Interviewer: The target is transcription-repair coupling factor: MSHTYLTTEELSMRIKYDARTIRNQLKDSVFLEGIHYIRPFGGRKLLFIWEPIEEELLKNSAMFECFHG
The starting antibody Fv is: VH: EVKLQQSGAELVKPGASVKLSCTASGFTLIKVLIHWVKQRPGQGLEWIGRINPFFGTTKYDPKFQGKATITVDMYSNIAYLRLTSLTSEDTAVYYCGRHNVRRGDILWGAGTTVTVSS VL: DIELTQSPSSVPVTLGESVSISCRSSTSANSLYGKASLYWFLQRPGQSPQLLIYYASNLASGVSDRFSGSGSGTDFTLRISRVEAGDFGVYYCLQSYLLTLTFGSGTKLEIK

Structure prediction before any mutation:
């Protein structure tokens, strides 16, 4: 199964959260390296993996409401 | 009560298309997945694909890529399965299923029989 | 790709007996959080599938506690105590992975 890779900005548009919120509050607390995102070049660039993120959002509906509140 | 009401039986000719419906009542489509599965006469269950109605994202089994299209109308609370280029291999019962990923439950509709006959 | 192999493919059973059905996955069903995304369904003749067990071992609402599920990783078992007439049909295991589903081959429970 192929995965869908998203930049922080693409993820921001899809889930309707600020890129700053994704970087500063969700990365490494909700979205974990090696599971929900990777560093393809080992540096600052992040690629988020949509399929595990989509599953995470459905499993944690209370967290989804928190993001919208 | 929570239920999925599926459309009635279809008798269609080879080469035609059909669109099956699955109406949700007693719940909204937000935060659930809608799956579609196929069961040929006397055979097991095959997963066709699913839609996440909130994000509009779909996934399909490779066998059904190009054959099946899953859509949803959030206004009417109806999920659809469209099958194209029908052949005798498409004669089956088709079930829709509501999957609450957080709770882990899956509820299936009663099924819609499609018969492809010349 | 995930393959689920059930055994036996059919089993004749006398009312009141206990029976076990096996499901083996080609890919571990364990999630990051330790819960196995493995499910058991019964399909009675002419009916849609009915959920029995979710997350390998949790009994679905309204389902008799004569049913129990166990296992982890790649090997899973459904046990049915004191088989009743309503238990006959085909049992399917199902694995969920990244919001996709795979069904097992099915095990038919028949009256002996």
């Amino acid at each position: 199964m192929s995965h869908t890779y998203l930049t922080t900005e693409e993820l921001s548009m899809r889930i309707k959260y600020d890129a700053r919120t994704i970087r500063n509050q969700l990365k490494d607390s909700v979205f974990l390296e090696g599971i929900h995102y990777i560093r393809p070049f080992g540096g600052r660039k992040l690629l988020f993996i949509w399929e595990p993120i989509e599953e995470e959002l459905l499993k944690n509906s209370a967290m989804f409401e928190c993001f919208h509140g | 009560e929570v239920k999925l009401q599926q459309s009635g039986a279809e008798l269609v000719k080879p080469g035609a298309s059909v669109k099956l419906s699955c109406t949700a009542s007693g719940f909204t489509l937000i935060k659930v997945l809608i799956h579609w599965v196929k069961q040929r006469p006397g055979q097991g269950l095959e997963w066709i694909g699913r839609i996440n109605p909130f994000f509009g994202t779909t996934k399909y089994d490779p066998k059904f890529q190009g054959k099946a299209t899953i859509t949803v109308d959030m206004y009417s609370n109806i999920a659809y399965l469209r099958l194209t280029s029908l052949t005798s291999e498409d004669t089956a019962v088709y079930y829709c299923g509501r999957h609450n990923v957080r709770r882990g439950d899956i509820l299936w509709g009663a099924g819609t029989t499609v018969t492809v006959s010349s | 790709d995930i393959e689920l192999t059930q055994s036996p493919s059919s089993v004749p059973v006398t009312l009141g007996e206990s029976v076990s059905i096996s499901c083996r996955s080609s890919t571990s069903a364990n999630s990051l959080y330790g819960k196995a995304s493995l499910y058991w369904f019964l399909q009675r003749p002419g009916q849609s599938p009915q959920l029995l067990i979710y997350y390998a071992s949790n009994l679905a609402s309204g389902v008799s506690d004569r049913f129990s599920g166990s296992g982890s990783g790649t090997d899973f078992t459904l046990r049915i105590s004191r088989v009743e007439a309503g238990d006959f049909g085909v049992y399917y295991c199902l694995q969920s992975y990244l919001l996709t589903l795979t069904f097992g081959s099915g095990t038919k429970l028949e009256i002996k």

Designer: Every structure and outcome here is computed by a model, not measured.

Interviewer: Numbering each chain sequentially, the first trial changes VH leucine 33 to valine, VH arginine 102 to glutamate, and VL leucines 98 and 99 to asparagine. The originals touch target Met1, Glu51, Pro52, Glu54, Glu55, Leu58, Lys59 and Ser61. Is affinity expected to increase?

Designer: No; a large decrease is expected, with no reliable placement on the target. Lost hydrophobic packing may contribute, but no single edit can be blamed.

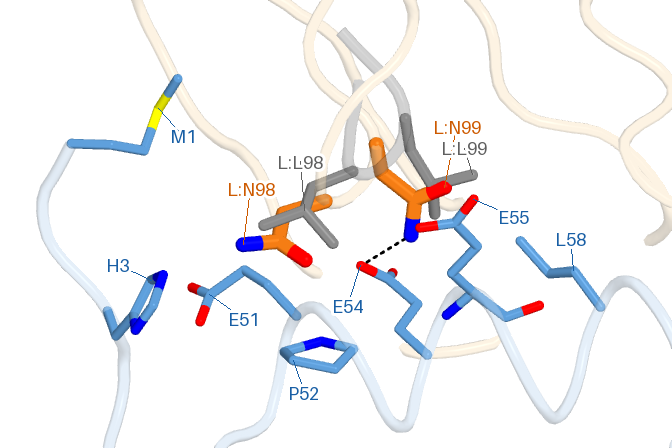
VL leucines 98 and 99 to asparagine near target Pro52 and Glu55, with old side chains gray, new ones orange and target residues blue. Here and below, any dashes link polar atoms that lie close in one sampled model; the description keeps to bonds found in a majority of the models.

Interviewer: VL Leu98 rests against target Met1, Glu51 and Pro52. Does leucine 98 to tryptophan raise, lower or preserve binding?

Designer: Lowers it, in the prediction. Tryptophan trades target Glu51 for Glu55, and its bulk probably fits less well.

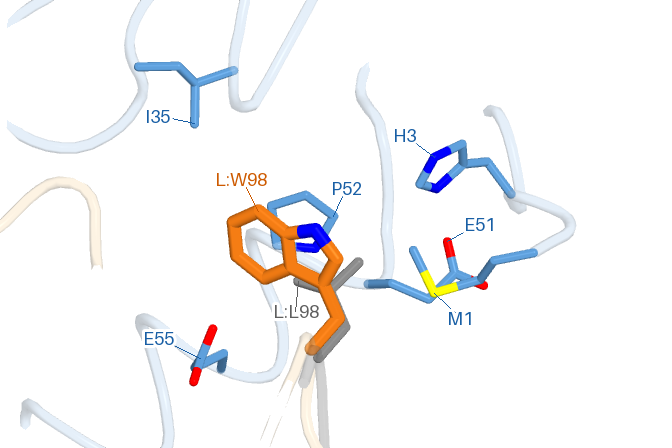
VL leucine 98 to tryptophan near target Met1, Pro52 and Glu55.

Interviewer: VL Leu99 lies against target Glu54, Glu55 and Leu58. What's the binding outcome of leucine 99 to tyrosine?

Designer: A large predicted reduction, with no convincing complex. There may be too little room against this helix for the ring.

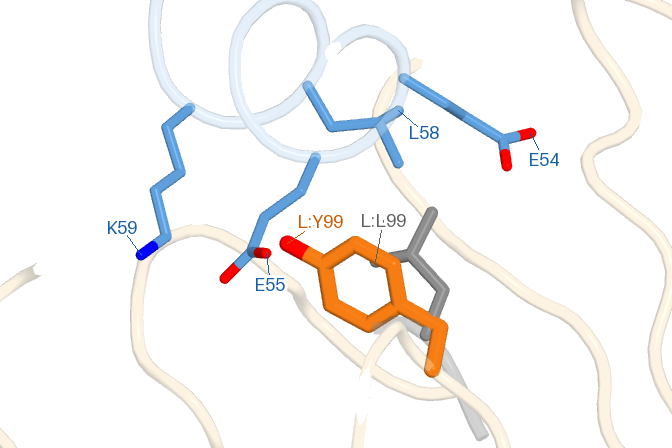
VL leucine 99 to tyrosine near target Glu54, Glu55 and Leu58.

Interviewer: Rate VH phenylalanine 54 to glycine, threonine 57 to arginine and arginine 102 to tyrosine, with VL leucine 99 to glycine. The originals touch target Trp50, Glu54, Lys59 and Phe64, among others.

Designer: Very harmful, the model predicts, and it settles on no bound arrangement. The glycines remove packing surface, though the edits' effects can't be separated.

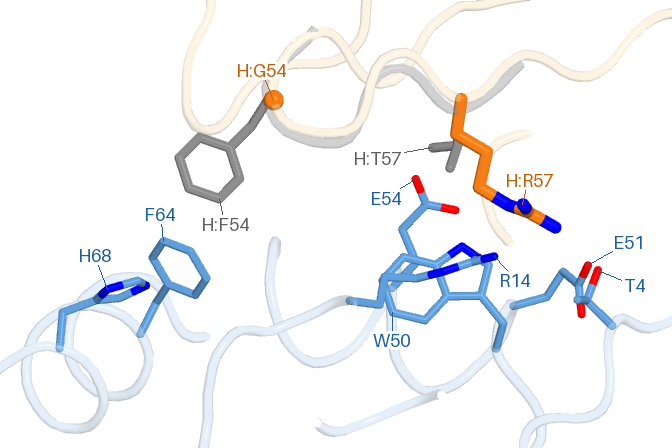
VH threonine 57 to arginine and phenylalanine 54 to glycine, overlaid on the earlier pose near target Trp50 and Phe64.

Interviewer: VH Arg102 touches target Lys59 and hydrogen-bonds to Ser61. With arginine 102 to aspartate, does binding drop?

Designer: No, predicted binding holds steady. Aspartate keeps both contacts, suggesting that charge matters little here. The edit isn't kept.

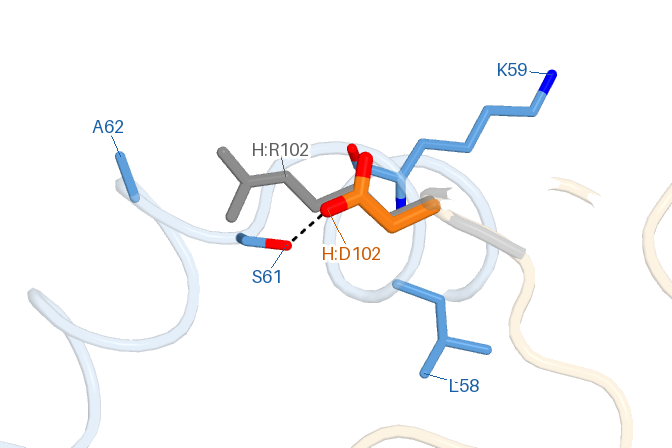
VH arginine 102 to aspartate near target Lys59 and Ser61.

Interviewer: Take VH phenylalanine 55 to lysine, VH arginine 102 to tyrosine and VL tyrosine 33 to phenylalanine. VH Phe55 nestles among target Ile15, Trp50, Leu57 and Phe64, while VL Tyr33 hydrogen-bonds to target Glu56. Good idea or bad?

Designer: Bad idea; predicted binding drops sharply, leaving no dependable pose. Putting charge in a hydrophobic patch and removing a bonding hydroxyl are both plausible causes.

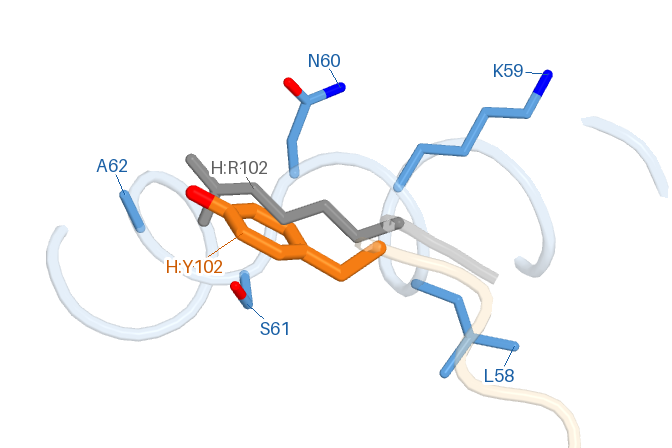
VH arginine 102 to tyrosine, overlaid on the earlier pose near target Lys59 and Ser61.

Interviewer: VL Ser31 only grazes target Lys59. Is serine 31 to aspartate expected to increase affinity?

Designer: Yes, an increase is expected. The carboxylate forms a salt bridge with that lysine, which likely explains the gain. This replaces the start as the best design so far.

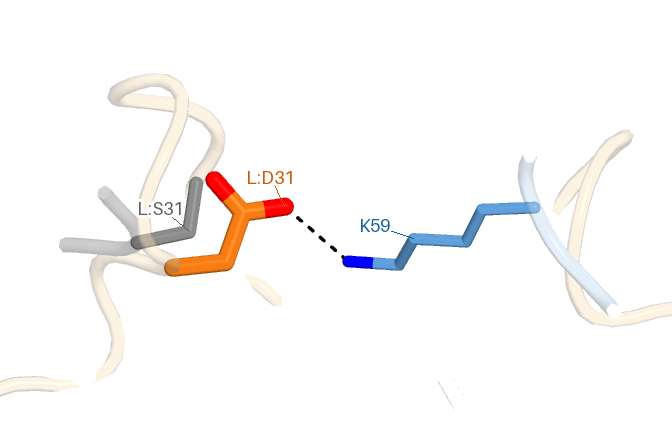
VL serine 31 to aspartate near target Lys59.

Interviewer: VH Thr57 leans on target Trp50 and hydrogen-bonds to Glu54. Does threonine 57 to arginine raise, lower or preserve binding?

Designer: Lowers it, as modelled. Arginine loses both contacts and meets target Arg14, where the positive charges probably repel.

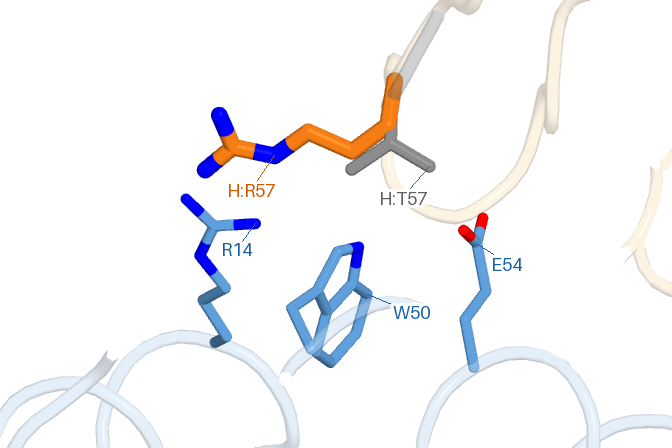
VH threonine 57 to arginine near target Arg14, Trp50 and Glu54.

Interviewer: And what's the outcome of VH threonine 57 to serine?

Designer: No meaningful predicted shift, so it isn't adopted. Serine loses target Trp50, and VH Arg102 loses its bond to target Ser61. The bond to target Glu54 survives and may matter more.

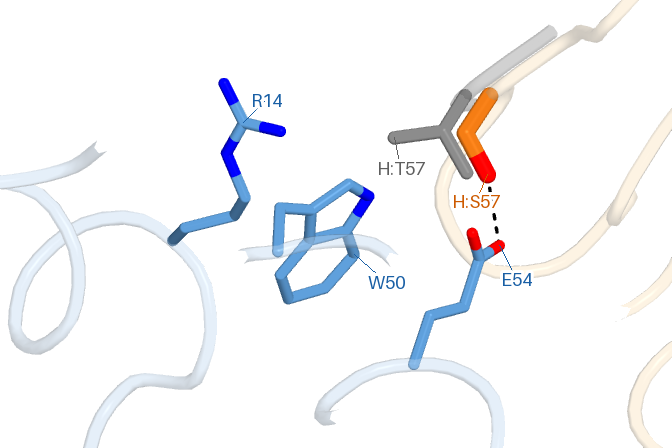
VH threonine 57 to serine near target Trp50 and Glu54.

Interviewer: Rate that serine edit combined with VL leucine 32 to tyrosine and tyrosine 33 to arginine. The old VL residues contact target Ile35 and Glu56, respectively.

Designer: Beneficial, the model predicts, and all three carry forward. VL Tyr32 spreads across target Leu32, Ile35 and His36 and hydrogen-bonds to Glu56. VL Arg33 forms a salt bridge with that glutamate and touches target Asn60. Since serine alone is neutral, the VL pair probably supplies the gain.

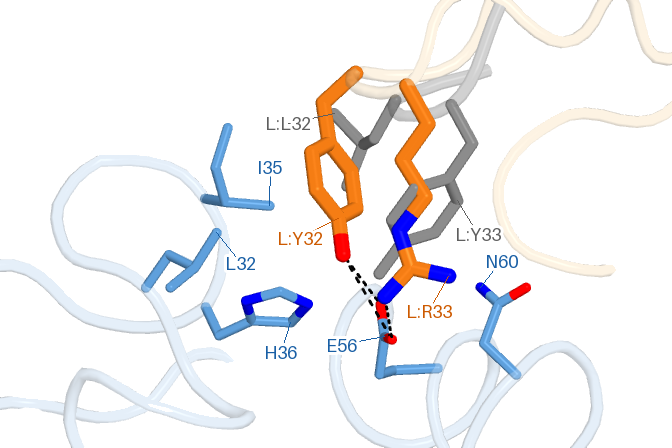
VL leucine 32 to tyrosine and tyrosine 33 to arginine near target Ile35, His36 and Glu56.

Interviewer: Given those contacts, judge VL tyrosine 32 to isoleucine: does binding drop?

Designer: Yes, predicted binding drops. Isoleucine reaches only target Ile35, which suggests that tyrosine's broad ring and hydroxyl earn it its place.

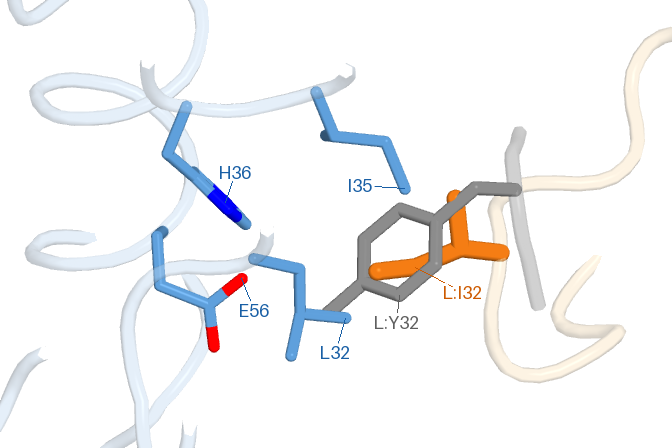
VL tyrosine 32 to isoleucine near target Leu32, Ile35, His36 and Glu56.

Interviewer: Take VH leucine 29 to valine, isoleucine 30 to leucine and asparagine 100 to valine, plus VL serine 37 to aspartate. VH Ile30 touches target His68, VL Ser37 hydrogen-bonds to target Lys59, and the others lack steady contacts. Good idea or bad?

Designer: Good idea; predicted affinity rises, making this the best design so far. VL Asp37 forms a salt bridge with target Lys59, despite the nearby negative charge of target Glu55. VH Val100 meets target His68, VH Leu30 brushes target Phe67, and VH Val29 makes no lasting contact. The bridge and new packing may both help, but neither is isolated.

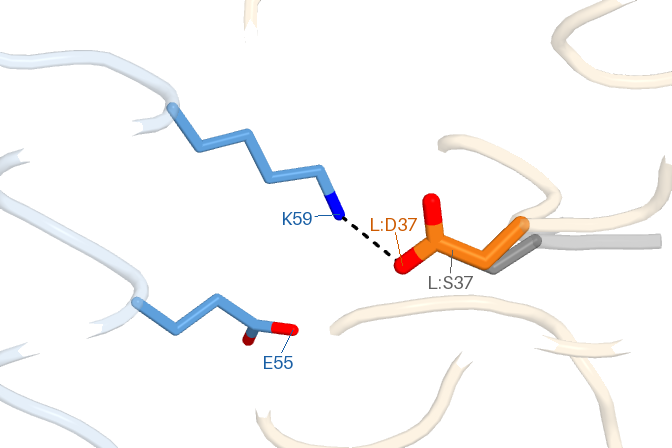
VL serine 37 to aspartate near target Glu55 and Lys59.

Interviewer: Consider VH asparagine 52 to tyrosine, phenylalanine 55 to isoleucine and arginine 103 to asparagine, with VL aspartate 37 to glutamate. On the target, the originals respectively bond to Glu54, cover the Trp50 patch, skim Gly69 and pair with Lys59. Is affinity expected to increase?

Designer: No; no change is expected, and none is kept. VH Tyr52 lies against target Glu54, Leu57 and Leu58 and bonds to His68. VH Ile55 gives up target Ile15 and Leu57 but gains Phe67, while VL Glu37 keeps the bridge. Gains and losses may cancel.

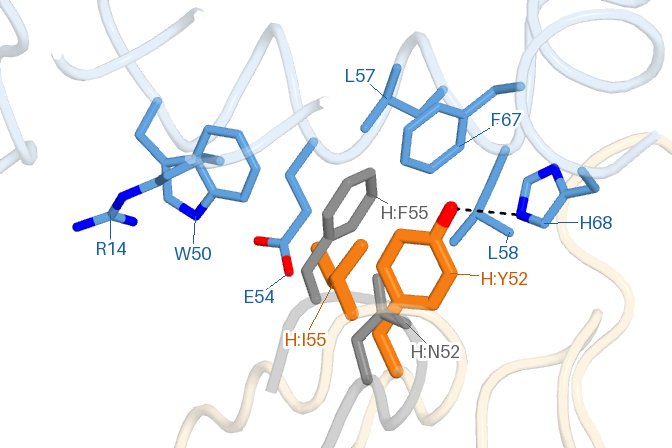
VH phenylalanine 55 to isoleucine and asparagine 52 to tyrosine near target Trp50, Glu54 and Leu57.

Interviewer: VH Asn52 hydrogen-bonds to target Glu54. Does asparagine 52 to serine raise, lower or preserve binding?

Designer: Preserves it, by prediction, so asparagine stays. Serine hardly reaches target Glu54 and Leu58. The bond seems dispensable, perhaps because VH Arg50 and Ser57 also hold that glutamate.

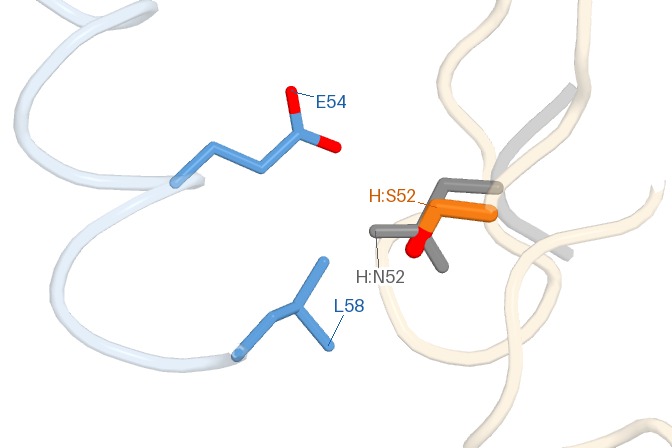
VH asparagine 52 to serine near target Glu54 and Leu58.

Interviewer: What's the outcome of VH leucine 30 to isoleucine, VH arginine 102 to glycine and VL leucine 99 to lysine? On the target, the first brushes Phe67, the second touches Lys59, and the third covers Glu54 and Glu55.

Designer: A large predicted reduction, with no trustworthy pose. Despite the neighboring glutamates, lysine may be a poor substitute for leucine's packing, though the other edits could contribute.

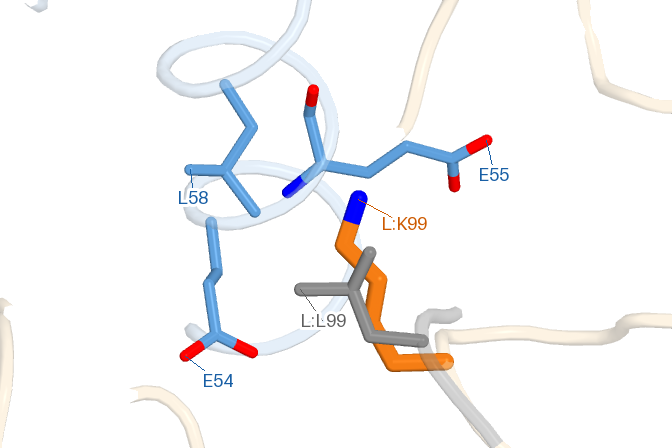
VL leucine 99 to lysine near target Glu54, Glu55 and Leu58.

Interviewer: VH Phe54 sits against target Phe64 and Phe67. With phenylalanine 54 to threonine, does binding drop?

Designer: No, modelled binding holds steady, and the edit isn't kept. Threonine touches target Phe64 and His68, while VH Arg102 gains contacts, including a salt bridge with target Glu65, that may compensate for the missing ring.

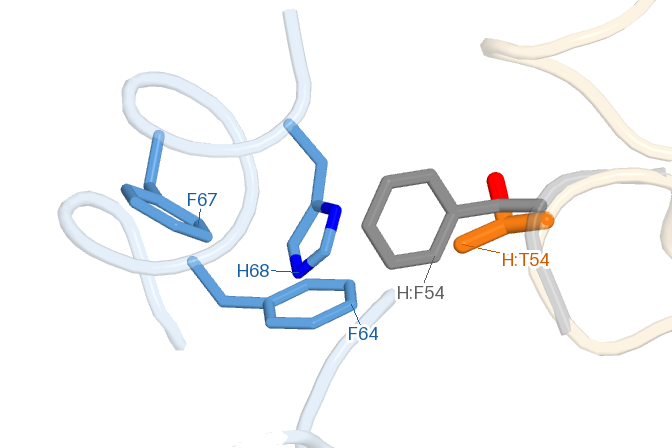
VH phenylalanine 54 to threonine near target Phe64, Phe67 and His68.

Interviewer: Which design is best overall?

Designer: The one carrying VH Val29, Leu30, Ser57 and Val100 with VL Asp31, Tyr32, Arg33 and Asp37, predicted to bind far better than the start: VH: EVKLQQSGAELVKPGASVKLSCTASGFTVLKVLIHWVKQRPGQGLEWIGRINPFFGSTKYDPKFQGKATITVDMYSNIAYLRLTSLTSEDTAVYYCGRHVVRRGDILWGAGTTVTVSS VL: DIELTQSPSSVPVTLGESVSISCRSSTSANDYRGKADLYWFLQRPGQSPQLLIYYASNLASGVSDRFSGSGSGTDFTLRISRVEAGDFGVYYCLQSYLLTLTFGSGTKLEIK

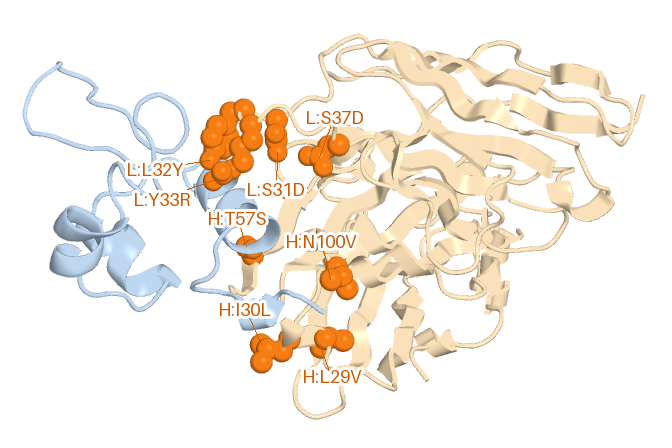
The final complex, with the target pale blue, the binder pale orange and side chains that differ from the start as orange spheres.

Interviewer: What does this target want from a binder?

Designer: The predictions favor complementary charges: VL Asp31 and Asp37 around target Lys59, VL Arg33 at target Glu56, and the unedited VH Arg50 and Lys59 at target Glu54 and Glu51. They favor tyrosine at VL 32 for packing and hydrogen bonding, leucines at VL 98 and 99, a small hydroxyl side chain at VH 57, and probably a hydrophobic one at VH 55. VH 52, 54 and 102 each tolerate a substitution. Avoid tryptophan at VL 98, arginine beside target Arg14, and above all replacing VL Leu99, since every variant doing so is predicted to bind far worse.